Antibody Recognition of a Thiopurine S-Methyltransferase

The target is thiopurine S-methyltransferase from Halochromatium salexigens, possibly a single domain of the enzyme: MGLYRAGKRESLPRDVRHLAKLLPDGVRSLLITLEYDQSRMKGPPFSVAEREVRTLFEPSFQVETLSVFDALAESPRFRARGLEALSERIYRLQRCARTP

The starting binder is an antibody Fv, made of heavy-chain and light-chain variable domains: VH: EVQLVESGGGLVQPGGSLRLSCAASGFTFRRFFIHWVRQAPGKGLEWVAYILPVVGYTYYADSVKGRFTISADTSKNTAYLQMNSLRAEDTAVYYCARSPPFPPYLSMDYWGQGTLVTVSS VL: DIQMTQSPSSLSASVGDRVTITCRASQSIDNYLAWYQQKPGKAPKLLIYSATSLESGVPSRFSGSRSGTDFTLTISSLQPEDFATYYCQQYNSTPLTFGQGTKVEIK

The predicted pose of the binder on its target:
Amino acid sequence: MGLYRAGKRESLPRDVRHLAKLLPDGVRSLLITLEYDQSRMKGPPFSVAEREVRTLFEPSFQVETLSVFDALAESPRFRARGLEALSERIYRLQRCARTP
Amino acid sequence: EVQLVESGGGLVQPGGSLRLSCAASGFTFRRFFIHWVRQAPGKGLEWVAYILPVVGYTYYADSVKGRFTISADTSKNTAYLQMNSLRAEDTAVYYCARSPPFPPYLSMDYWGQGTLVTVSS
Amino acid sequence: DIQMTQSPSSLSASVGDRVTITCRASQSIDNYLAWYQQKPGKAPKLLIYSATSLESGVPSRFSGSRSGTDFTLTISSLQPEDFATYYCQQYNSTPLTFGQGTKVEIK
Repeated sequence: MGLYRAGKRESLPRDVRHLAKLLPDGVRSLLITLEYDQSRMKGPPFSVAEREVRTLFEPSFQVETLSVFDALAESPRFRARGLEALSERIYRLQRCARTP
Repeated sequence: EVQLVESGGGLVQPGGSLRLSCAASGFTFRRFFIHWVRQAPGKGLEWVAYILPVVGYTYYADSVKGRFTISADTSKNTAYLQMNSLRAEDTAVYYCARSPPFPPYLSMDYWGQGTLVTVSS
Repeated sequence: DIQMTQSPSSLSASVGDRVTITCRASQSIDNYLAWYQQKPGKAPKLLIYSATSLESGVPSRFSGSRSGTDFTLTISSLQPEDFATYYCQQYNSTPLTFGQGTKVEIK
């Protein structure tokens, strides 16, 4: 099992391409993302919406949404920074088989 | 109020089995990592295993792999540690702890008070 | 596996002293380092996460710092309630690993 987190927002497409080259076919990983108003908080962690996850990963991965959760109430550190909404999402990423 | 309450500890002979429970309350159990961490008498902390209940993902320390099984029942907000083939070196206080899947990630922000497992003839 | 080497293993100090405890990771762990305090007969308590961030409710006399793979917990003015054993823990990768602990005793 792998746990992936983004380093910088602008490098995210490159990071995804790198993972796609490194991971063996069929390997499953967890991706945990937050979705919030990026104008309220700069990150890290960065806000990554589900549409963005699918655009970035689906070329090389099967993406399954495993959990969507309203996380604000249980995230006092984020509330202290002024967020009024916070969604936590967990995805299973499975590396698509490459043609031989 | 976040609470984790361990139970099921006791005295057991080498080669025996024991099942520990960690009853959780005050948070959304299924989305947090639940850990077992043990501490032998007079010794330091040793991480044993974790589970992420919403997806059923587990990982074990090499010292317990193949002998211990961590599981969770999300309907009961309870994690379990099934311990088989127990050895004297498994004698410890066993803590359960939680950590979120986002920052501070796998740092353990709440711990139970522990349950003592003694493996002795 | 990532080994966490903590030093010293014990120290004696007086109330009011500045106390420094160090922890070295055997490889890069970024900022994924936590510090815990444990009093006899009690569960560990999280003090610092992400190497430098103070957990809510923890007194400001506690601070954490990082230089490469070297991490430091500092107590700026030791109080009677700070006599305890302190552990670092990396959470960069599995298996999760703790330092051996540092016992802070009254002089």

The site on the target combines hydrophobic strand residues (L30, I32, L34, L66, F69, I90) with charged ones: R5 and E74 in loops, E88 in a strand and R77 in a helix. At the start, the heavy chain covers the hydrophobic residues and both glutamates, while both chains reach the arginines. Antibody residues are numbered sequentially along each chain. All structures and binding effects described here come from computation, and none has been measured in a laboratory. Each mutant is compared with its parent, the best design up to that point.

The heavy-chain mutation Y50L replaces a CDR-H2 tyrosine that has no lasting contact with the target. It is predicted to be harmless, and the parent is retained. Leucine makes no lasting contact either, although heavy-chain V55 now reaches target I90. Position 50 probably contributes little directly.

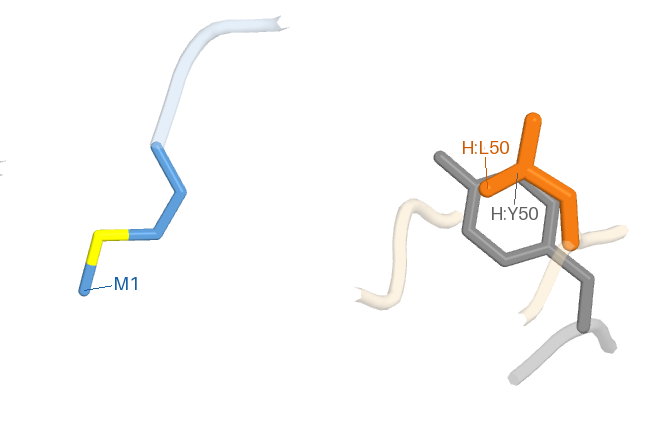
Heavy-chain Y50L near target M1, with the old side chain gray, the new one orange and the target's residues blue. In every panel, a dashed line is a polar contact in that particular model; some don't hold up in repeat predictions, and the text doesn't count them.

Heavy-chain R31, in CDR-H1, lies against target F69 and forms salt bridges with target E74 and E88. With R31Y, predicted affinity decreases, and the mutation is dropped. The mutant cannot be placed reliably on the target, so its contacts are unknown. A likely cause is the loss of positive charge between the glutamates, which tyrosine cannot supply.

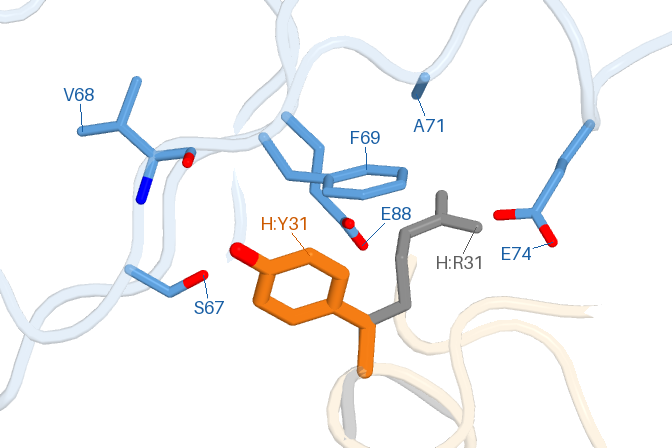
Heavy-chain R31Y overlaid on the parent's pose, with target S67, F69, A71, E74 and E88.

In CDR-H3, heavy-chain P104Y replaces a proline that rests against target R77. The mutant is predicted to bind more tightly and becomes the parent. Tyrosine meets the same arginine. Its broad ring may offer the arginine a better surface, though removing proline could also relax the loop.

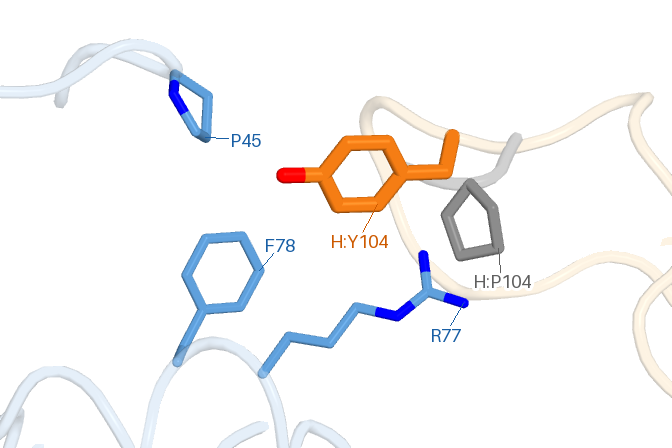
Heavy-chain P104Y with target P45, R77 and F78.

The light-chain mutation N92M alters a CDR-L3 residue that is hydrogen-bonded through its backbone to target R5. Predicted affinity is essentially unchanged, so the asparagine stays. Methionine keeps the same bond, as is reasonable for an interaction that does not use the side chain.

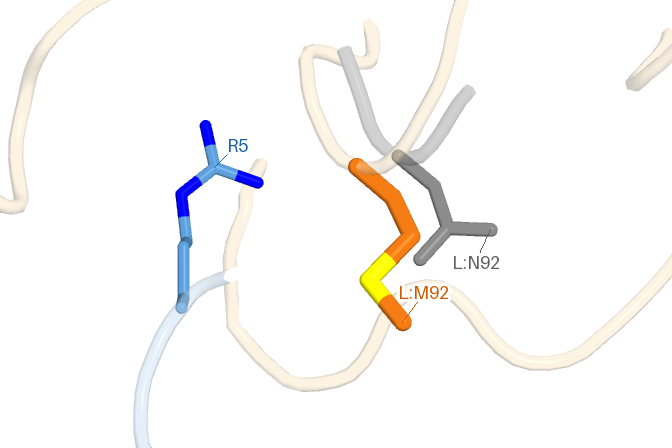
Light-chain N92M beside target R5.

The next mutant combines heavy-chain Y57D and F102Y. Y57 touches target M1, G2, L3 and L30 and hydrogen-bonds to the M1 backbone, while F102 contacts target I32, L34 and P45. The pair scores about level with the parent and is not kept. D57 still touches M1 and L30, and Y102 retains L34. Both changes may be mild, or a gain from one may conceal a loss from the other.

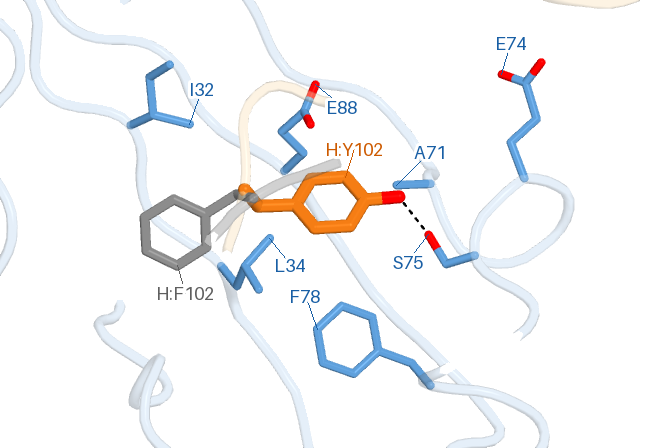
Heavy-chain F102Y with target I32, L34, E74, F78 and E88.

Heavy-chain Y57S is paired with P101Y, removing the same tyrosine along with a proline that only grazes target E74 and S75. This combination is predicted to be harmful and is discarded. S57 keeps only target L30, and Y101 reaches target E88. Elsewhere, heavy-chain V55 trades L30 for I90, and target E74 loses a backbone hydrogen bond from heavy-chain T28 and its contact with heavy-chain F32. Either mutation could cause these losses.

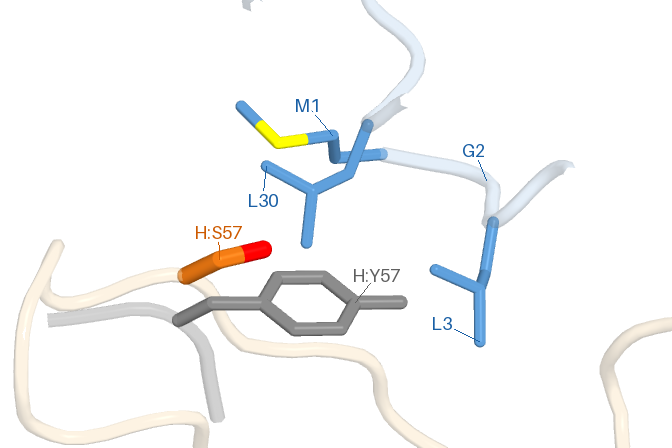
Heavy-chain Y57S with target M1, G2, L3 and L30.

Heavy-chain F33Y adds a hydroxyl to a ring that sits against target L3 and I32. Predicted affinity is far lower, and the parent stands. No dependable binding arrangement emerges for the mutant. One plausible explanation is that the hydroxyl enters a snug, nonpolar space with neither room nor a hydrogen-bond partner.

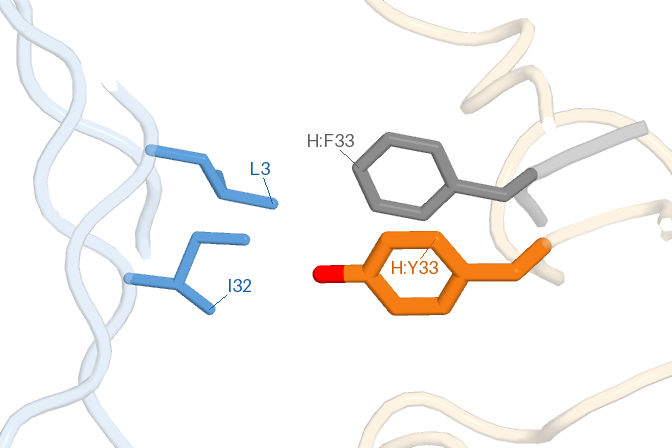
Heavy-chain F33Y with target L3 and I32.

Heavy-chain F102Y returns, now with heavy-chain R30H. In the parent, R30 touches target F69, and F102 touches target I32, L34 and P45. Predicted affinity increases, and both mutations are carried forward. H30 has no persistent contact, Y102 lies against target L34 and F78, and heavy-chain V55 lets go of target L30. The new aromatic contact with F78 may help, but neither mutation is tested alone, so the gain belongs to the pair.

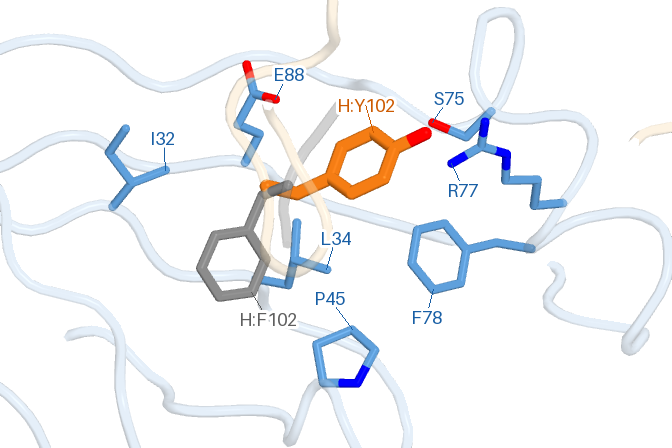
Heavy-chain F102Y with target I32, L34, P45, F78 and E88.

Heavy-chain L52Y enlarges a CDR-H2 residue that just brushes target I32 and I90. The mutant scores below the parent and is set aside. Tyrosine does engage target L30, I32 and I90. Heavy-chain H30 and V54 also gain target F69 as T28 loses it, and heavy-chain R31 reaches target A71. These contacts do not explain the decline, although the rearrangement may reflect crowding.

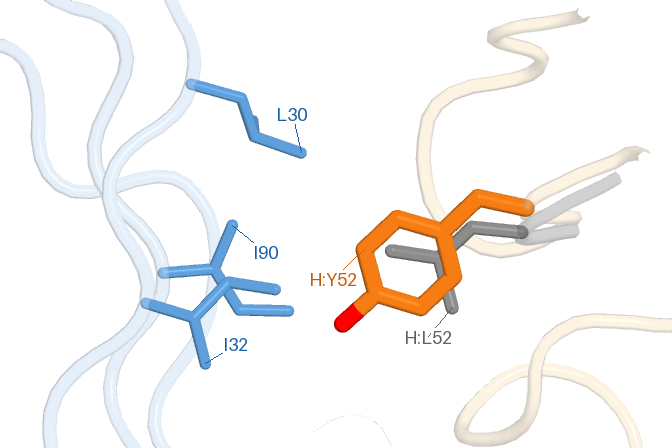
Heavy-chain L52Y with target L30, I32 and I90.

Light-chain N92Y revisits the asparagine whose backbone bonds to target R5. It is predicted to be helpful, and this mutant becomes the parent. The tyrosine now lies against R5, and farther away heavy-chain V55 regains target L30, while heavy-chain Y105 and S107 form hydrogen bonds with target R81 and R77, respectively. Since methionine brings no gain here, the benefit probably comes from setting an aromatic ring beside the arginine's flat, charged group.

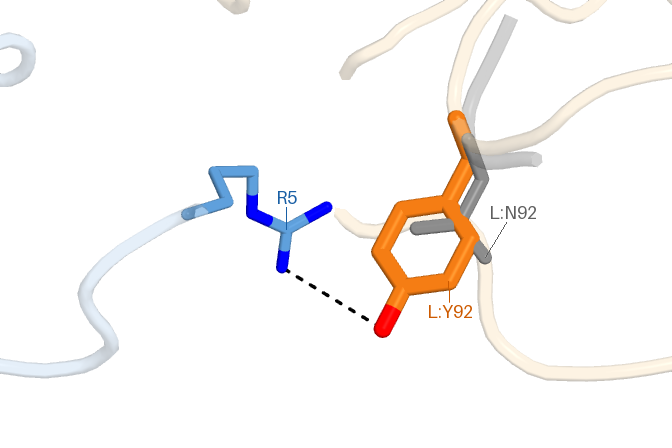
Light-chain N92Y beside target R5.

Heavy-chain Y57S is next combined with P101L. In this parent, Y57 contacts target L30, and P101 lightly touches target I32 and E88. The mutant is predicted to bind much more weakly and is not adopted. L101 meets I32 and E88 more fully, but S57 scarcely reaches L30, and the antibody shifts on the target. Heavy-chain R31 gains a hydrogen bond to target S67 but loses its salt bridge to E74, and heavy-chain T28 loses target F69 and its backbone bond to E74. The share due to each mutation is unclear.

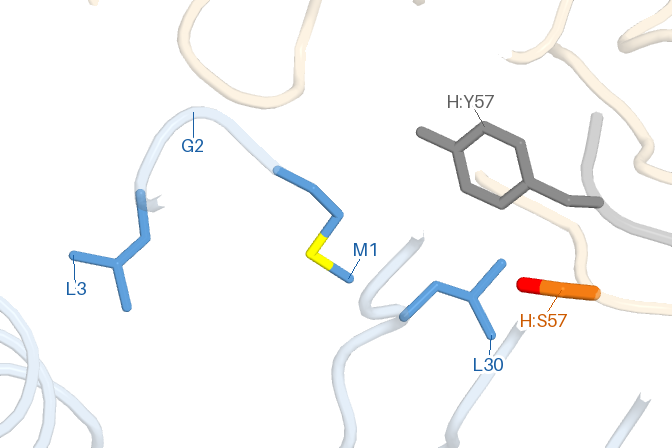
Heavy-chain Y57S, from the mutant that also carries P101L, with target M1, G2, L3 and L30.

Heavy-chain Y57S alone tests the tyrosine's contact with target L30. Predicted affinity decreases sharply, and Y57 stays. Serine hardly touches L30. Although light-chain Y91 gains a backbone bond to target R5, heavy-chain V55 loses target I90, and heavy-chain Y102 and Y105 lose their hydrogen bonds to target E88 and R81. Serine may be too short to support this edge of the interface, and it could account for the decline in both P101 double mutants. The ring may not be essential, since aspartate is tolerated alongside F102Y in an earlier parent.

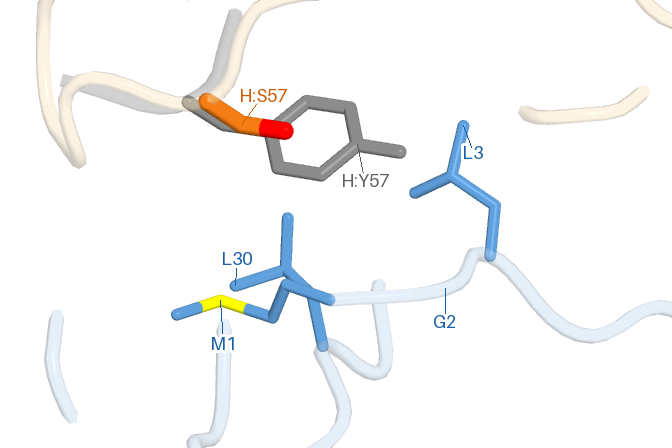
Heavy-chain Y57S with target M1, G2, L3 and L30.

Heavy-chain F32V shrinks the CDR-H1 ring that rests against target E74. The mutant scores far below the parent and is dropped. Valine makes no stable contact, and the antibody moves. Some new contacts form, but heavy-chain T28 loses its backbone bond to E74, and heavy-chain V55 and Y102 lose target I90 and F78, respectively. The ring probably helps seat CDR-H1 against the E74 loop.

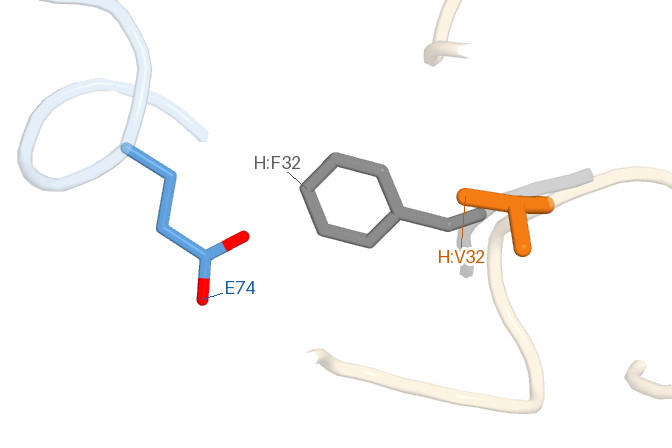
Heavy-chain F32V beside target E74.

Light-chain Y49R changes a framework tyrosine that lies against target R77. It is predicted to be very harmful, so the tyrosine remains. The new arginine still touches R77, but brings one positive charge close to another. Heavy-chain Y105 loses its contact with R77, and heavy-chain Y102 separates from target E88. Charge repulsion, together with loss of the ring, is the likely cause.

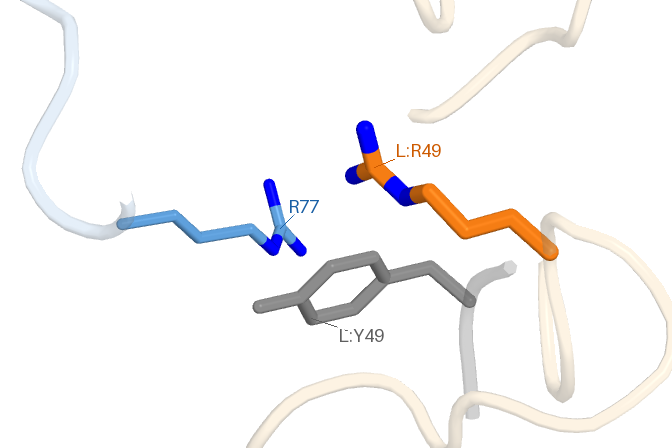
Light-chain Y49R beside target R77.

Heavy-chain F27I and F32E together replace a ring that skims target E74 and another that rests against it. Predicted affinity is much lower, and neither mutation is kept. Neither new residue holds a contact, and the antibody shifts. Heavy-chain R31 exchanges its E74 salt bridge for hydrogen bonds to target S67 and the E88 backbone, while heavy-chain T28 loses its backbone bond to E74. Losing the F32 ring could suffice, as F32V suggests, and a glutamate near E74 may add repulsion. The effect of F27I cannot be separated.

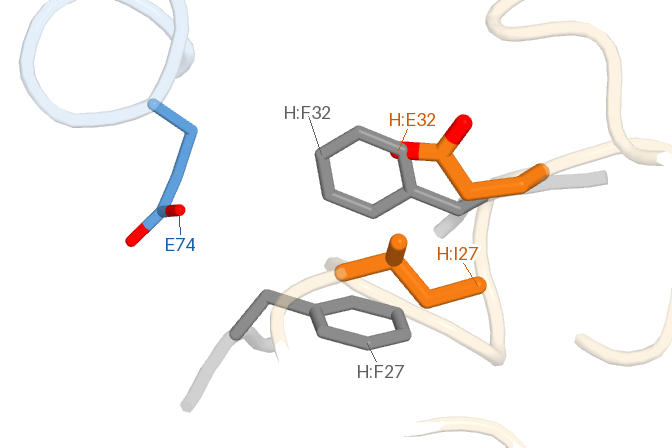
Heavy-chain F32E and F27I near target E74.

The best design carries heavy-chain R30H, F102Y and P104Y with light-chain N92Y: VH: EVQLVESGGGLVQPGGSLRLSCAASGFTFHRFFIHWVRQAPGKGLEWVAYILPVVGYTYYADSVKGRFTISADTSKNTAYLQMNSLRAEDTAVYYCARSPPYPYYLSMDYWGQGTLVTVSS VL: DIQMTQSPSSLSASVGDRVTITCRASQSIDNYLAWYQQKPGKAPKLLIYSATSLESGVPSRFSGSRSGTDFTLTISSLQPEDFATYYCQQYYSTPLTFGQGTKVEIK

Its predicted affinity is far higher than that of the starting antibody, and its interface is modelled with moderate confidence. Here heavy-chain Y104 rests against target P44 and P45, so its benefit need not depend on the R77 contact seen earlier.

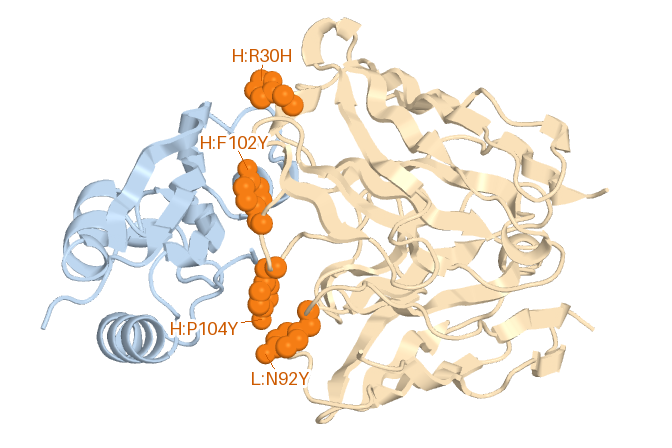
The final complex, with the target pale blue, the antibody pale orange and side chains that differ from the start shown as orange spheres.

Against this target, the predictions favor a positive charge at heavy-chain 31, between target E74 and E88, and an aromatic ring at heavy-chain 32 beside E74. On the hydrophobic surface, they favor phenylalanine at heavy-chain 33 by target L3, leucine over tyrosine at heavy-chain 52, and tyrosine over serine at heavy-chain 57 by target L30. Tyrosine is favored at heavy-chain 104 and, in company with H30, at heavy-chain 102, where it contacts target L34 and F78 and hydrogen-bonds to E88. The target's arginines appear to suit aromatic or acidic partners: light-chain Y32 and Y92 at R5, and light-chain Y49 and E55 with heavy-chain Y105 at R77. The changes predicted to cost most include adding a hydroxyl at heavy-chain 33, removing the ring at heavy-chain 32, shortening heavy-chain 57 to serine and placing a positive charge beside target R77.